Client: The target is the BolA-like ATP binding protein from Fokinia, possibly only one domain of it. The binder is a nanobody. How does the starting design sit?
Target sequence: MKKRMTEALLQRFPDAVLSIQEIACDEMHYHISIQTAEFVGKTLLEQHKMVYCTIGEYVGNEVHAVKIKTASPSY
Starting nanobody: QVQLQESGGGLVQAGGSLRLSCAASGSVFGLLYSGWYRQAPGKQRELLASINVLDIIYYADSVKDRFTISRDNAKNTVYLQINSLKPEDTAVYYCNSDIALGEYEEEDYWGQGTQVTVSS

Predicted structure:
């Protein structure tokens, strides 16, 4: 699952600095940290929607809980 | 300052229902993620249900079809309707939310918990 989410996020955000960590070692709970230039000028709500939209087919099915931290590059 | 406050717990007979509320107060720009957890004495805290900013919802198998999570964005409040309660559902129920504090600031908050006690 971690590999599939990594591939989907990098396909959508080719410049992303990405970290995906499994919480509780159950392959169902994840914490994602993602930084991309596409977040510049967007609110946190918009940034989170963009990420969940990219991995949405996994969340609620194979992945039970995903907590996300988003960041913009320093420019 | 931002706070999460649970309410709606109490004592109920088996087969009964309660509606739990988790209200975020303060400078809240939005709820990015919210989850309901519970913890019985001597047990690990377990995730029961979650809802994200796109309204993608998860339920644990143990509560599927009995519990319903929802969110009111205007009130920054997340609800958990808990039906067909069993004595095994007795626990302290906690809400957890990742809350947007501004355009670029977010922080994870936990409520203090609300007791649900189910008598047989």
């Amino acid at each position: 699952m971690k590999k599939r989410m990594t591939e989907a996020l990098l396909q959508r955000f080719p410049d992303a600095v990405l970290s995906i960590q499994e919480i509780a070692c159950d392959e169902m709970h994840y914490h994602i940290s993602i930084q991309t230039a596409e977040f510049v000028g967007k609110t946190l709500l918009e940034q989170h929607k963009m990420v969940y939209c990219t991995i949405g087919e996994y969340v609620g099915n194979e992945v039970h809980a995903v907590k996300i931290k988003t960041a913009s590059p320093s420019y | 300052q931002v706070q999460l406050q649970e309410s709606g717990g109490g004592l109920v007979q088996a087969g009964g229902s309660l509606r739990l509320s988790c209200a975020a107060s303060g400078s809240v720009f939005g709820l990015l993620y919210s989850g309901w957890y519970r913890q019985a004495p001597g047990k690990q805290r377990e995730l029961l249900a979650s809802i994200n900013v796109l309204d993608i919802i998860y339920y644990a198998d143990s509560v599927k079809d009995r519990f319903t999570i929802s969110r009111d964005n205007a009130k920054n409040t997340v609800y958990l309707q808990i039906n067909s309660l069993k004595p095994e559902d007795t626990a302290v129920y906690y809400c957890n939310s990742d809350i947007a504090l501004g355009e670029y600031e977010e922080e994870d908050y936990w409520g203090q918990g609300t007791q649900v006690t189910v008598s047989s």

Consultant: Numbering here simply runs along each chain. All three loops touch the target. In CDR1, Leu32 rests on the target's Leu45 and His48, and Tyr33 on its Lys67. In CDR2, Asn52, Val53 and Leu54 line the target helix from His48 to Cys53, Ile56 covers Val59, and Tyr58 hydrogen-bonds to His64. In CDR3, Asn96 hydrogen-bonds to the target's Lys67, Asp98 and Asp108 form salt bridges with Lys69 and Lys67, Glu103 pairs backbone to backbone with Leu44, and Glu106 reaches Leu44, His48 and Lys69. Everything here is computed: a structure prediction model's interface score, not a lab assay, decides whether a variant counts as stronger or weaker.

Client: Take that design as the reference. The first variant swaps tyrosine 33 to aspartate in CDR1, with glycine 102 to asparagine and tyrosine 104 to phenylalanine in CDR3. What happens?

Consultant: Tyr33 lies on the target's Lys67, while Gly102 and Tyr104 only graze its Leu44 region. The trio is predicted to be neutral, so the reference stays. Asp33 turns to the target's Tyr52 with a hydrogen bond, but Asp98 loses its salt bridge and residue 103 its backbone pairing. Gains and losses may roughly cancel.

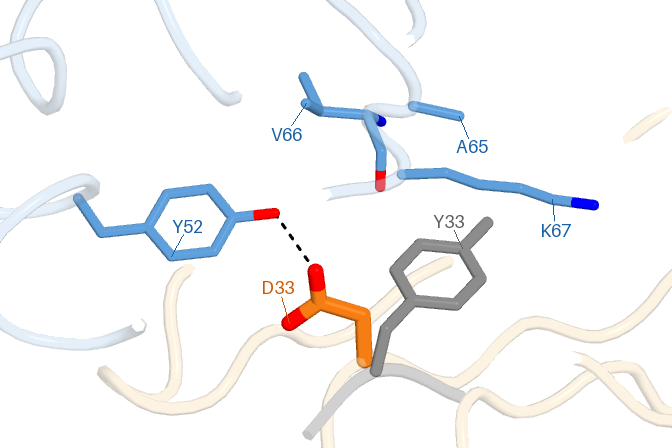
Tyrosine 33 to aspartate, old side chain gray and new one orange, near the target's Tyr52, Ala65, Val66 and Lys67 in blue. These views use one predicted model apiece and draw its polar contacts as dashes; a bond that most other predictions lack is treated as absent in the text.

Client: Next, tyrosine 58 to serine in CDR2 and glutamate 103 to proline in CDR3?

Consultant: Tyr58 hydrogen-bonds to the target's His64; Glu103 touches Thr43 and pairs with Leu44 through backbone. Predicted binding is stronger, and this variant becomes the reference. Ser58 still touches His64 without that bond, and Pro103 keeps both of its contacts. Tyr33 now reaches the target's Ala65, and Leu47 its His29 and His64, though Asp98 loses its bridge to Lys69. The smaller serine may give these neighbors room.

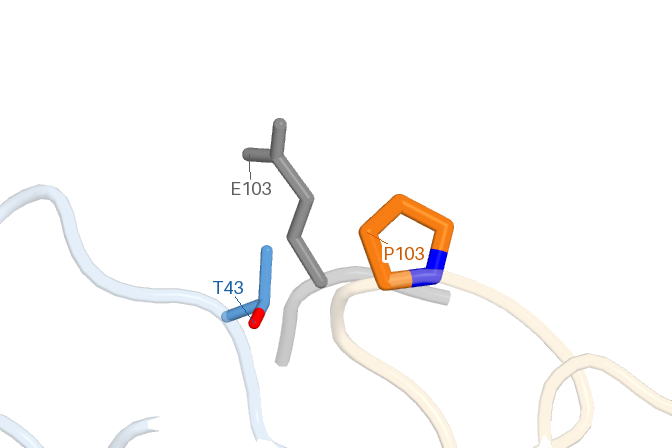
Glutamate 103 to proline, beside the target's Thr43.

Client: Now three neighbors in CDR2: isoleucine 56 to phenylalanine, isoleucine 57 to threonine, and serine 58 to tyrosine.

Consultant: Ile56 covers the target's Val59, Ile57 grazes Gly60, and Ser58 touches His64. The variant is expected to be a weaker binder, and the reference is kept. Phe56 adds contact with the target's Gly56, and the other two hold their places, but Tyr33 and Leu47 lose contacts with Ala65 and His29. Two added rings may crowd this edge.

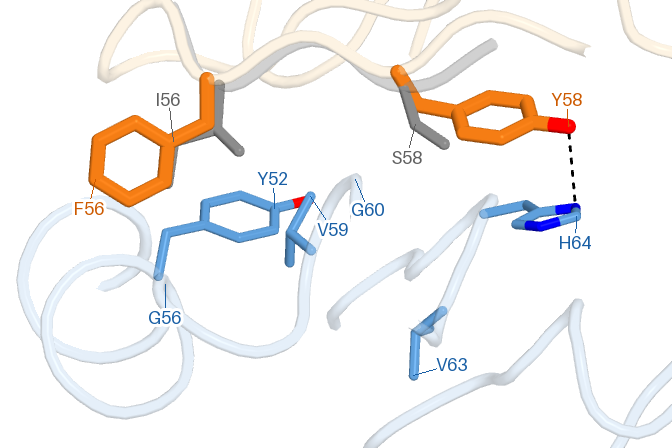
Isoleucine 56 to phenylalanine and serine 58 to tyrosine, near the target's Tyr52, Gly56, Val59, Gly60, Val63 and His64.

Client: What if isoleucine 56 goes to arginine instead, with alanine 100 to tyrosine and glutamate 105 to isoleucine in CDR3?

Consultant: Ile56 sits on the target's Val59; Ala100 and Glu105 make only light contact with Leu45 and Leu44. This set is predicted to diminish binding, so the reference holds. Arg56 stays on Val59 and its side chain hydrogen-bonds to the backbone of the target's Gly56. Tyr100 gains Leu45, but Val53 loses His48. A charged side chain is probably a poorer partner for Val59 than a greasy one.

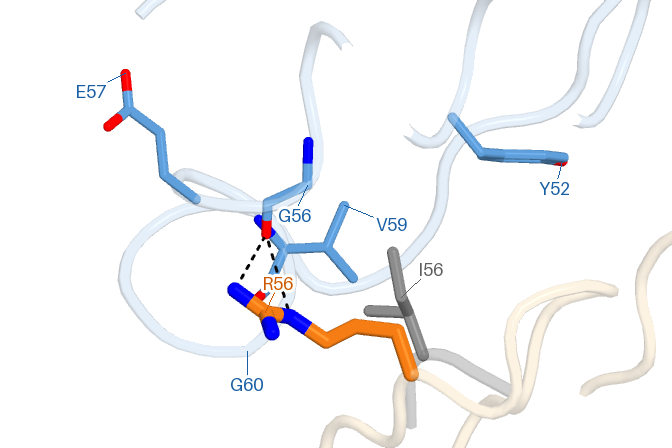
Isoleucine 56 to arginine, near the target's Tyr52, Gly56, Glu57, Val59 and Gly60.

Client: Then valine 53 to glutamate and leucine 54 to methionine in CDR2, plus tyrosine 104 to aspartate in CDR3?

Consultant: Val53 covers the target's His48, Lys49 and Tyr52; Leu54 covers Lys49, Tyr52 and Cys53; Tyr104 leans on Thr43. Predicted binding is much weaker, and the reference is unchanged. Glu53 hydrogen-bonds to His48 but leaves Lys49, Met54 leaves Cys53, and Asp104 leaves Thr43. Placing a charge amid greasy contacts likely costs more than one hydrogen bond returns.

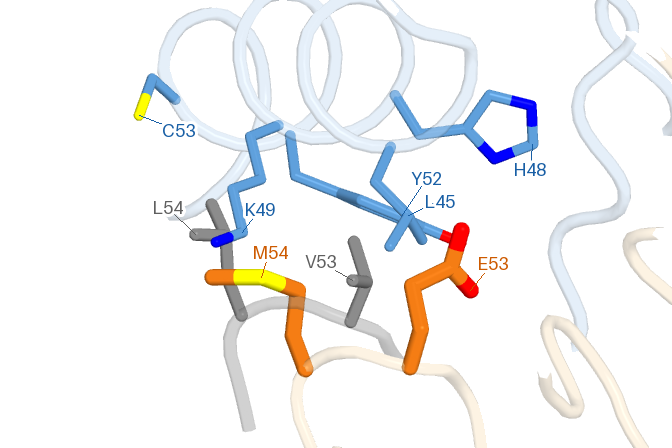
Valine 53 to glutamate and leucine 54 to methionine, near the target's Leu45, His48, Lys49, Tyr52 and Cys53.

Client: How about leucine 32 to tyrosine in CDR1, with aspartate 108 to glutamate in CDR3?

Consultant: Leu32 rests on the target's Leu45 and His48, and Asp108 bridges to Lys67. The pair is predicted to be deleterious, and the reference stands. Yet Tyr32 gains Leu44 and a side-chain hydrogen bond to Leu45's backbone, Glu108 keeps the salt bridge, and Asp98 picks up one with Lys67. Against that, Glu106 loses Lys69. The larger ring may disturb the packing around it, but the contacts alone don't settle the matter.

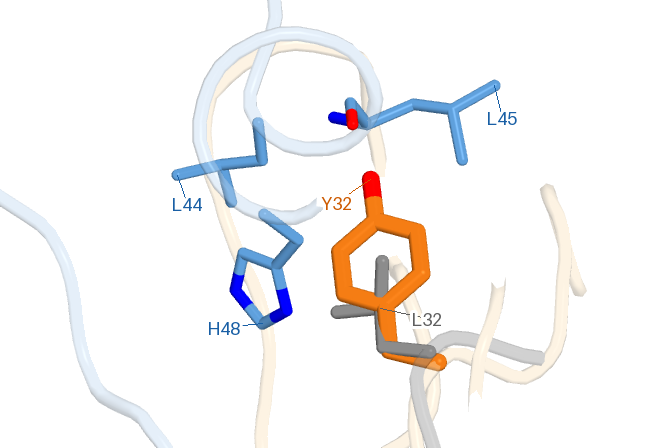
Leucine 32 to tyrosine, near the target's Leu44, Leu45 and His48.

Client: The next variant has serine 50 to asparagine and isoleucine 56 to methionine in CDR2, and glutamate 106 to methionine in CDR3.

Consultant: Ser50 hydrogen-bonds to the backbone of the target's His64, Ile56 covers Val59, and Glu106 touches Leu44 and bridges to Lys69. This combination is predicted to boost binding and is the new reference. Asn50 keeps its bond, Met56 spreads onto the target's Tyr52 and Gly56, and Met106 keeps Leu44 but gives up the bridge. Ser58 now hydrogen-bonds to the backbone of Gly60 and His64. Methionine's long, greasy side chain may suit this surface.

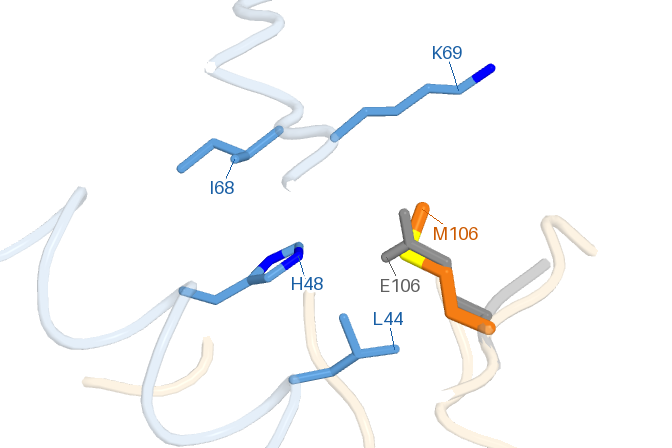
Glutamate 106 to methionine, near the target's Leu44, His48, Ile68 and Lys69.

Client: From there, valine 53 to histidine and proline 103 to phenylalanine?

Consultant: Val53 lies across the target's His48, Lys49 and Tyr52; Pro103 holds Thr43 and the backbone pairing with Leu44. It is expected to be a weaker binder, so the reference remains. Phe103 keeps both contacts. His53 hydrogen-bonds to Leu45's backbone but leaves Lys49, while Leu54 loses Cys53 and Met106 loses Leu44. The more polar histidine may fit this greasy stretch less well.

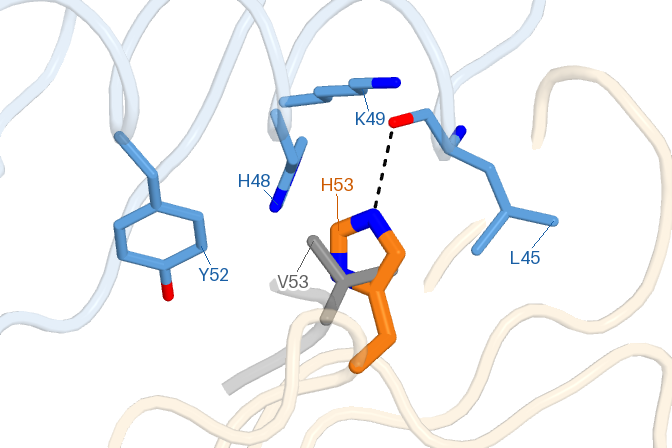
Valine 53 to histidine, near the target's Leu45, His48, Lys49 and Tyr52.

Client: And leucine 32 to aspartate in CDR1, with tyrosine 59 to histidine at the end of CDR2?

Consultant: Leu32 sits on the target's Leu45 and His48, and Tyr59 grazes His64. Predicted binding is weaker; the reference carries on. Asp32 hydrogen-bonds to the target's His48 and Tyr52 but abandons Leu45, and His59 has no lasting contact. A charged group cannot cover a leucine as another leucine does, which may be the cost.

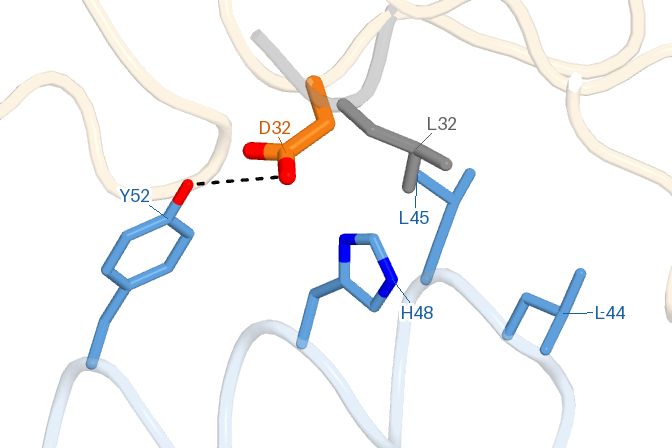
Leucine 32 to aspartate, near the target's Leu44, Leu45, His48 and Tyr52.

Client: Two more in CDR2: leucine 54 to valine and tyrosine 59 to leucine.

Consultant: Leu54 covers the target's Lys49, Tyr52 and Cys53, with Tyr59 lightly on His64. The pair is predicted to be neutral, and the reference is not replaced. Val54 loses only Cys53, and Leu59 still grazes His64. Valine is shorter but still greasy, which may be enough here.

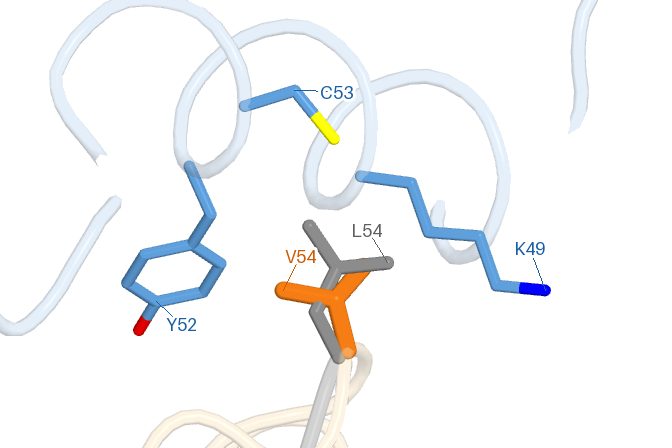
Leucine 54 to valine, near the target's Lys49, Tyr52 and Cys53.

Client: In CDR3, tyrosine 104 to asparagine and glutamate 105 to isoleucine?

Consultant: Tyr104 leans on the target's Thr43, and Glu105 brushes Leu44. Little change is predicted, so the reference keeps its place. Asn104 slips to light contact with Lys42 and Leu44, Ile105 stays as peripheral as before, and Met106 loses Leu44. These side chains perhaps contribute little to begin with.

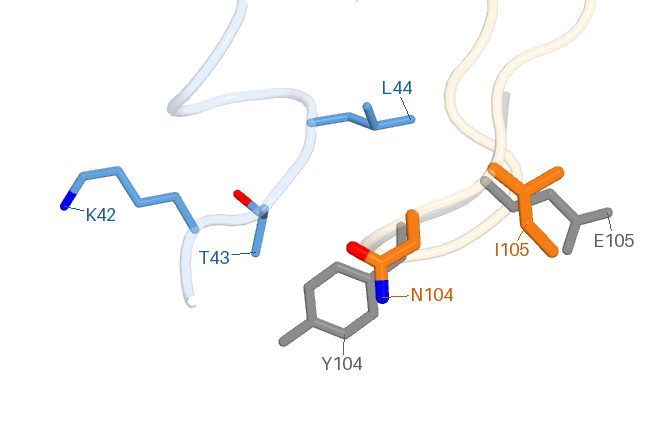
Tyrosine 104 to asparagine and glutamate 105 to isoleucine, near the target's Lys42, Thr43 and Leu44.

Client: What about asparagine 52 to threonine, aspartate 98 to methionine and aspartate 108 to valine together?

Consultant: Asn52 touches the target's Tyr52, and both aspartates now form salt bridges with Lys67. Predicted binding is much weaker, and the reference stays put. The model finds no dependable placement for this variant, so its contacts can't be read. Neither methionine nor valine can form a salt bridge with the lysine, a likely part of the loss.

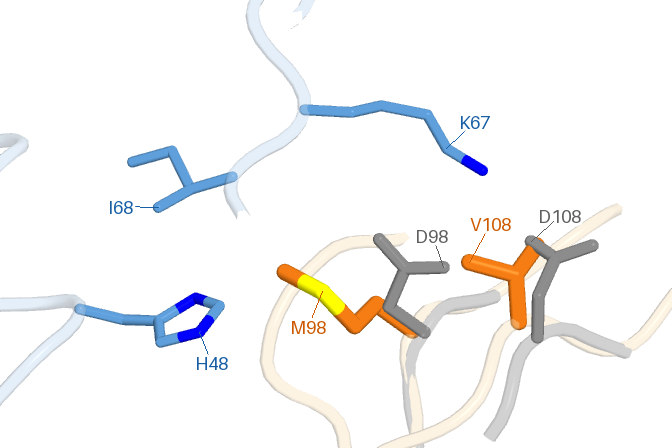
Aspartate 98 to methionine and aspartate 108 to valine, laid onto the earlier design's pose, near the target's His48, Lys67 and Ile68.

Client: Then asparagine 50 to serine, serine 58 to tyrosine, and proline 103 to aspartate?

Consultant: Asn50 and Ser58 both hydrogen-bond to the target's backbone, at His64 and at Gly60 and His64, while Pro103 holds Thr43 and Leu44. The trio is predicted to diminish binding, leaving the reference as it is. Ser50 and Asp103 keep their contacts. Tyr58 bonds to His64 but loses the backbone bonds, and Tyr33 and Tyr104 lose Val66 and Thr43. The bulkier tyrosine may fit less neatly than serine.

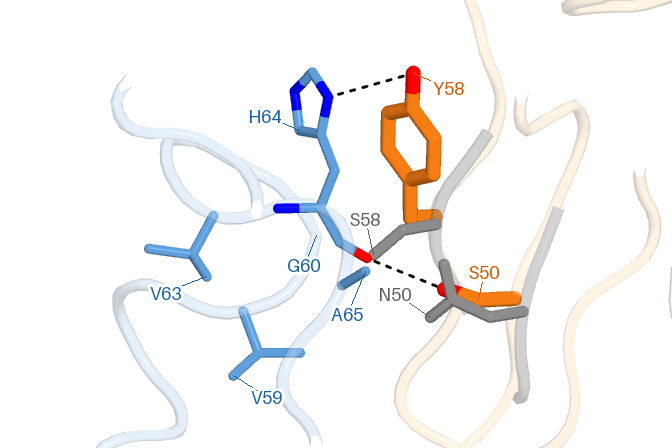
Serine 58 to tyrosine and asparagine 50 to serine, near the target's Val59, Gly60, Val63, His64 and Ala65.

Client: Asparagine 52 to aspartate with methionine 106 to leucine?

Consultant: Asn52 touches the target's Tyr52, and Met106 its Leu44. This is expected to be a much weaker binder, and the reference survives. Again the model gives no trustworthy placement, so contacts don't explain the drop. The new negative charge at 52 is one possible cause.

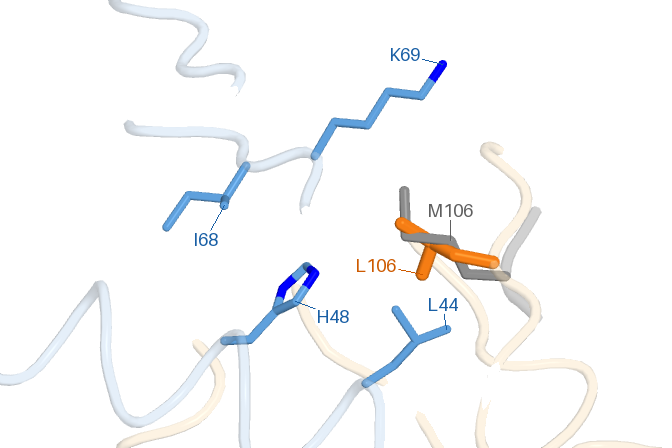
Methionine 106 to leucine, near the target's Leu44, His48, Ile68 and Lys69.

Client: Leucine 32 to tyrosine again, now with aspartate 98 to phenylalanine?

Consultant: Leu32 covers the target's Leu45 and His48; Asp98 bridges to Lys67. The pair is predicted to be strongly deleterious, and the reference does not move. No reliable pose emerges here either. Phenylalanine cannot replace the salt bridge, which probably matters.

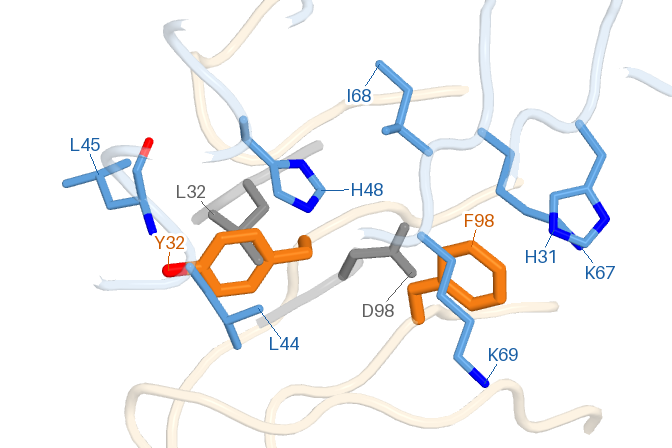
Leucine 32 to tyrosine and aspartate 98 to phenylalanine, near the target's His31, Leu44, Leu45, His48, Lys67, Ile68 and Lys69.

Client: Phenylalanine 29 to proline in CDR1, asparagine 50 to aspartate, and proline 103 to arginine?

Consultant: Phe29 rests on the target's Leu45, Asn50 bonds to His64's backbone, and Pro103 holds Thr43 and Leu44. Predicted binding is weaker, and the reference is retained. Pro29 only grazes Leu45, Asp50 shifts its bond to Ala65's backbone, and Arg103 keeps its contacts, but Ser58 loses both hydrogen bonds. Proline offers less greasy surface than phenylalanine, a plausible cost.

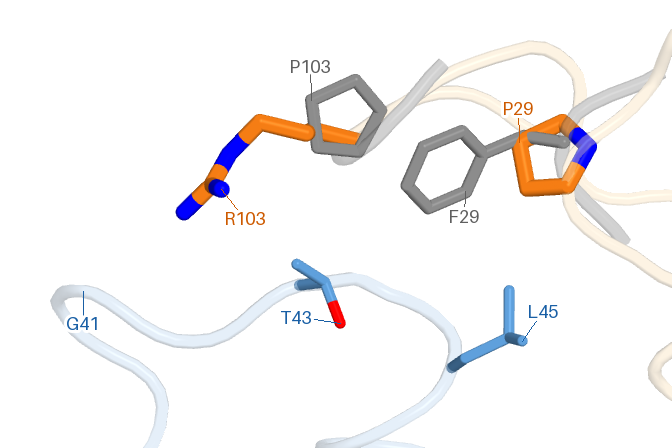
Proline 103 to arginine and phenylalanine 29 to proline, near the target's Gly41, Thr43 and Leu45.

Client: Tyrosine 33 to tryptophan, glycine 102 to threonine and glutamate 105 to valine?

Consultant: Tyr33 covers the target's Val66 and Lys67, Gly102 has no steady contact, and Glu105 brushes Leu44. The set is predicted to be beneficial and becomes the reference. Trp33 stays on Lys67 but leaves Val66, Thr102 and Val105 touch Leu44 lightly, and Leu32 now reaches Leu44 too. Tryptophan's broad aromatic face may suit the lysine.

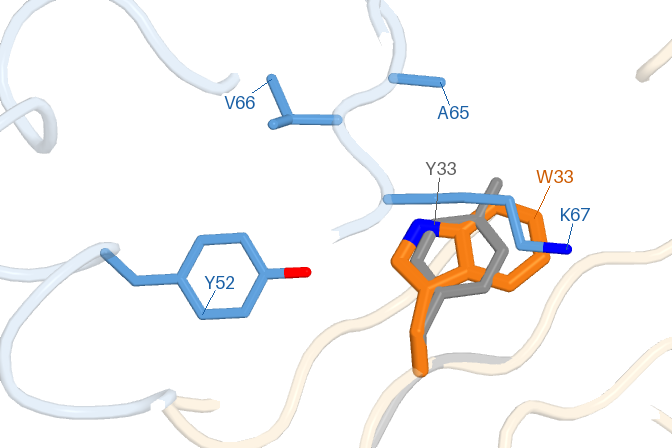
Tyrosine 33 to tryptophan, near the target's Tyr52, Ala65, Val66 and Lys67.

Client: And proline 103 to asparagine with valine 105 to proline?

Consultant: Pro103 holds the target's Thr43 and Leu44, and Val105 brushes Leu44. The pair is predicted to weaken binding, so the reference stays. Asn103 loses both contacts, Pro105 still grazes Leu44, and Tyr104 leaves Thr43. This edge of CDR3 seems to lose its grip.

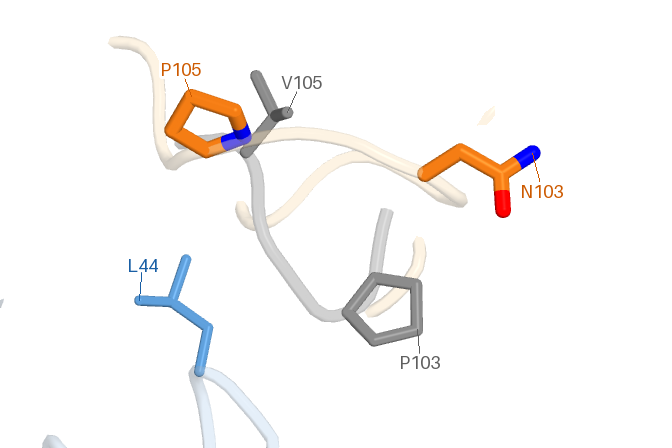
Proline 103 to asparagine and valine 105 to proline, with the old binder laid onto the new pose, near the target's Leu44.

Client: So which design finishes best?

Consultant: The one with tryptophan 33, threonine 102 and valine 105. It is predicted to bind far more strongly than the start, though the model is only moderately confident in its interface.
Final nanobody: QVQLQESGGGLVQAGGSLRLSCAASGSVFGLLWSGWYRQAPGKQRELLANINVLDMISYADSVKDRFTISRDNAKNTVYLQINSLKPEDTAVYYCNSDIALTPYVMEDYWGQGTQVTVSS

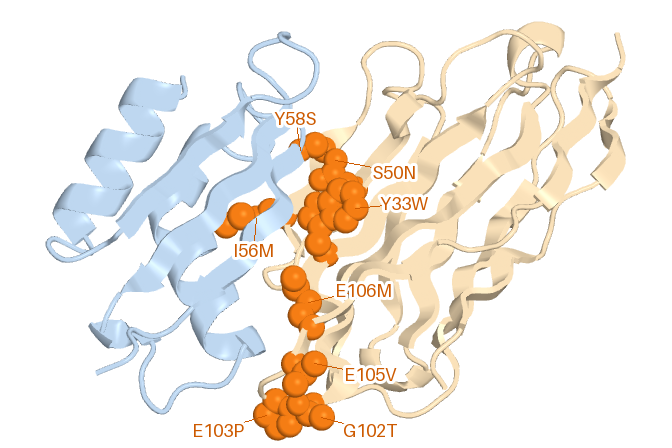
The whole final complex, target pale blue and binder pale orange, with side chains that differ from the start as orange spheres.

Client: What does this target want from a binder?

Consultant: Swaps always came in groups, so each lesson is a tendency, not proof. The predictions favor greasy side chains along the target helix from Leu44 to Cys53: leucine at 32 and valine at 53, where polar, charged or bulkier replacements all sit in weaker variants. Position 54 tolerates valine. Methionine at 56 looks better than phenylalanine or arginine over Val59.

Facing the target's Lys67, they favor aspartate at 98 and 108 and an aromatic at 33; losing the acid at 98 goes with the steepest drops. Asparagine at 52 also looks worth keeping. Near His64, small serine at 58 and asparagine at 50 suit the exposed backbone. At 103, proline appears in the stronger designs, and all four replacements fall in weaker ones. Positions 104 and 105 are more forgiving, though aspartate at 104 and proline at 105 appear in weaker variants. Avoid putting charge on the greasy helix face, bulk at 58, or anything that removes the acids facing the lysine.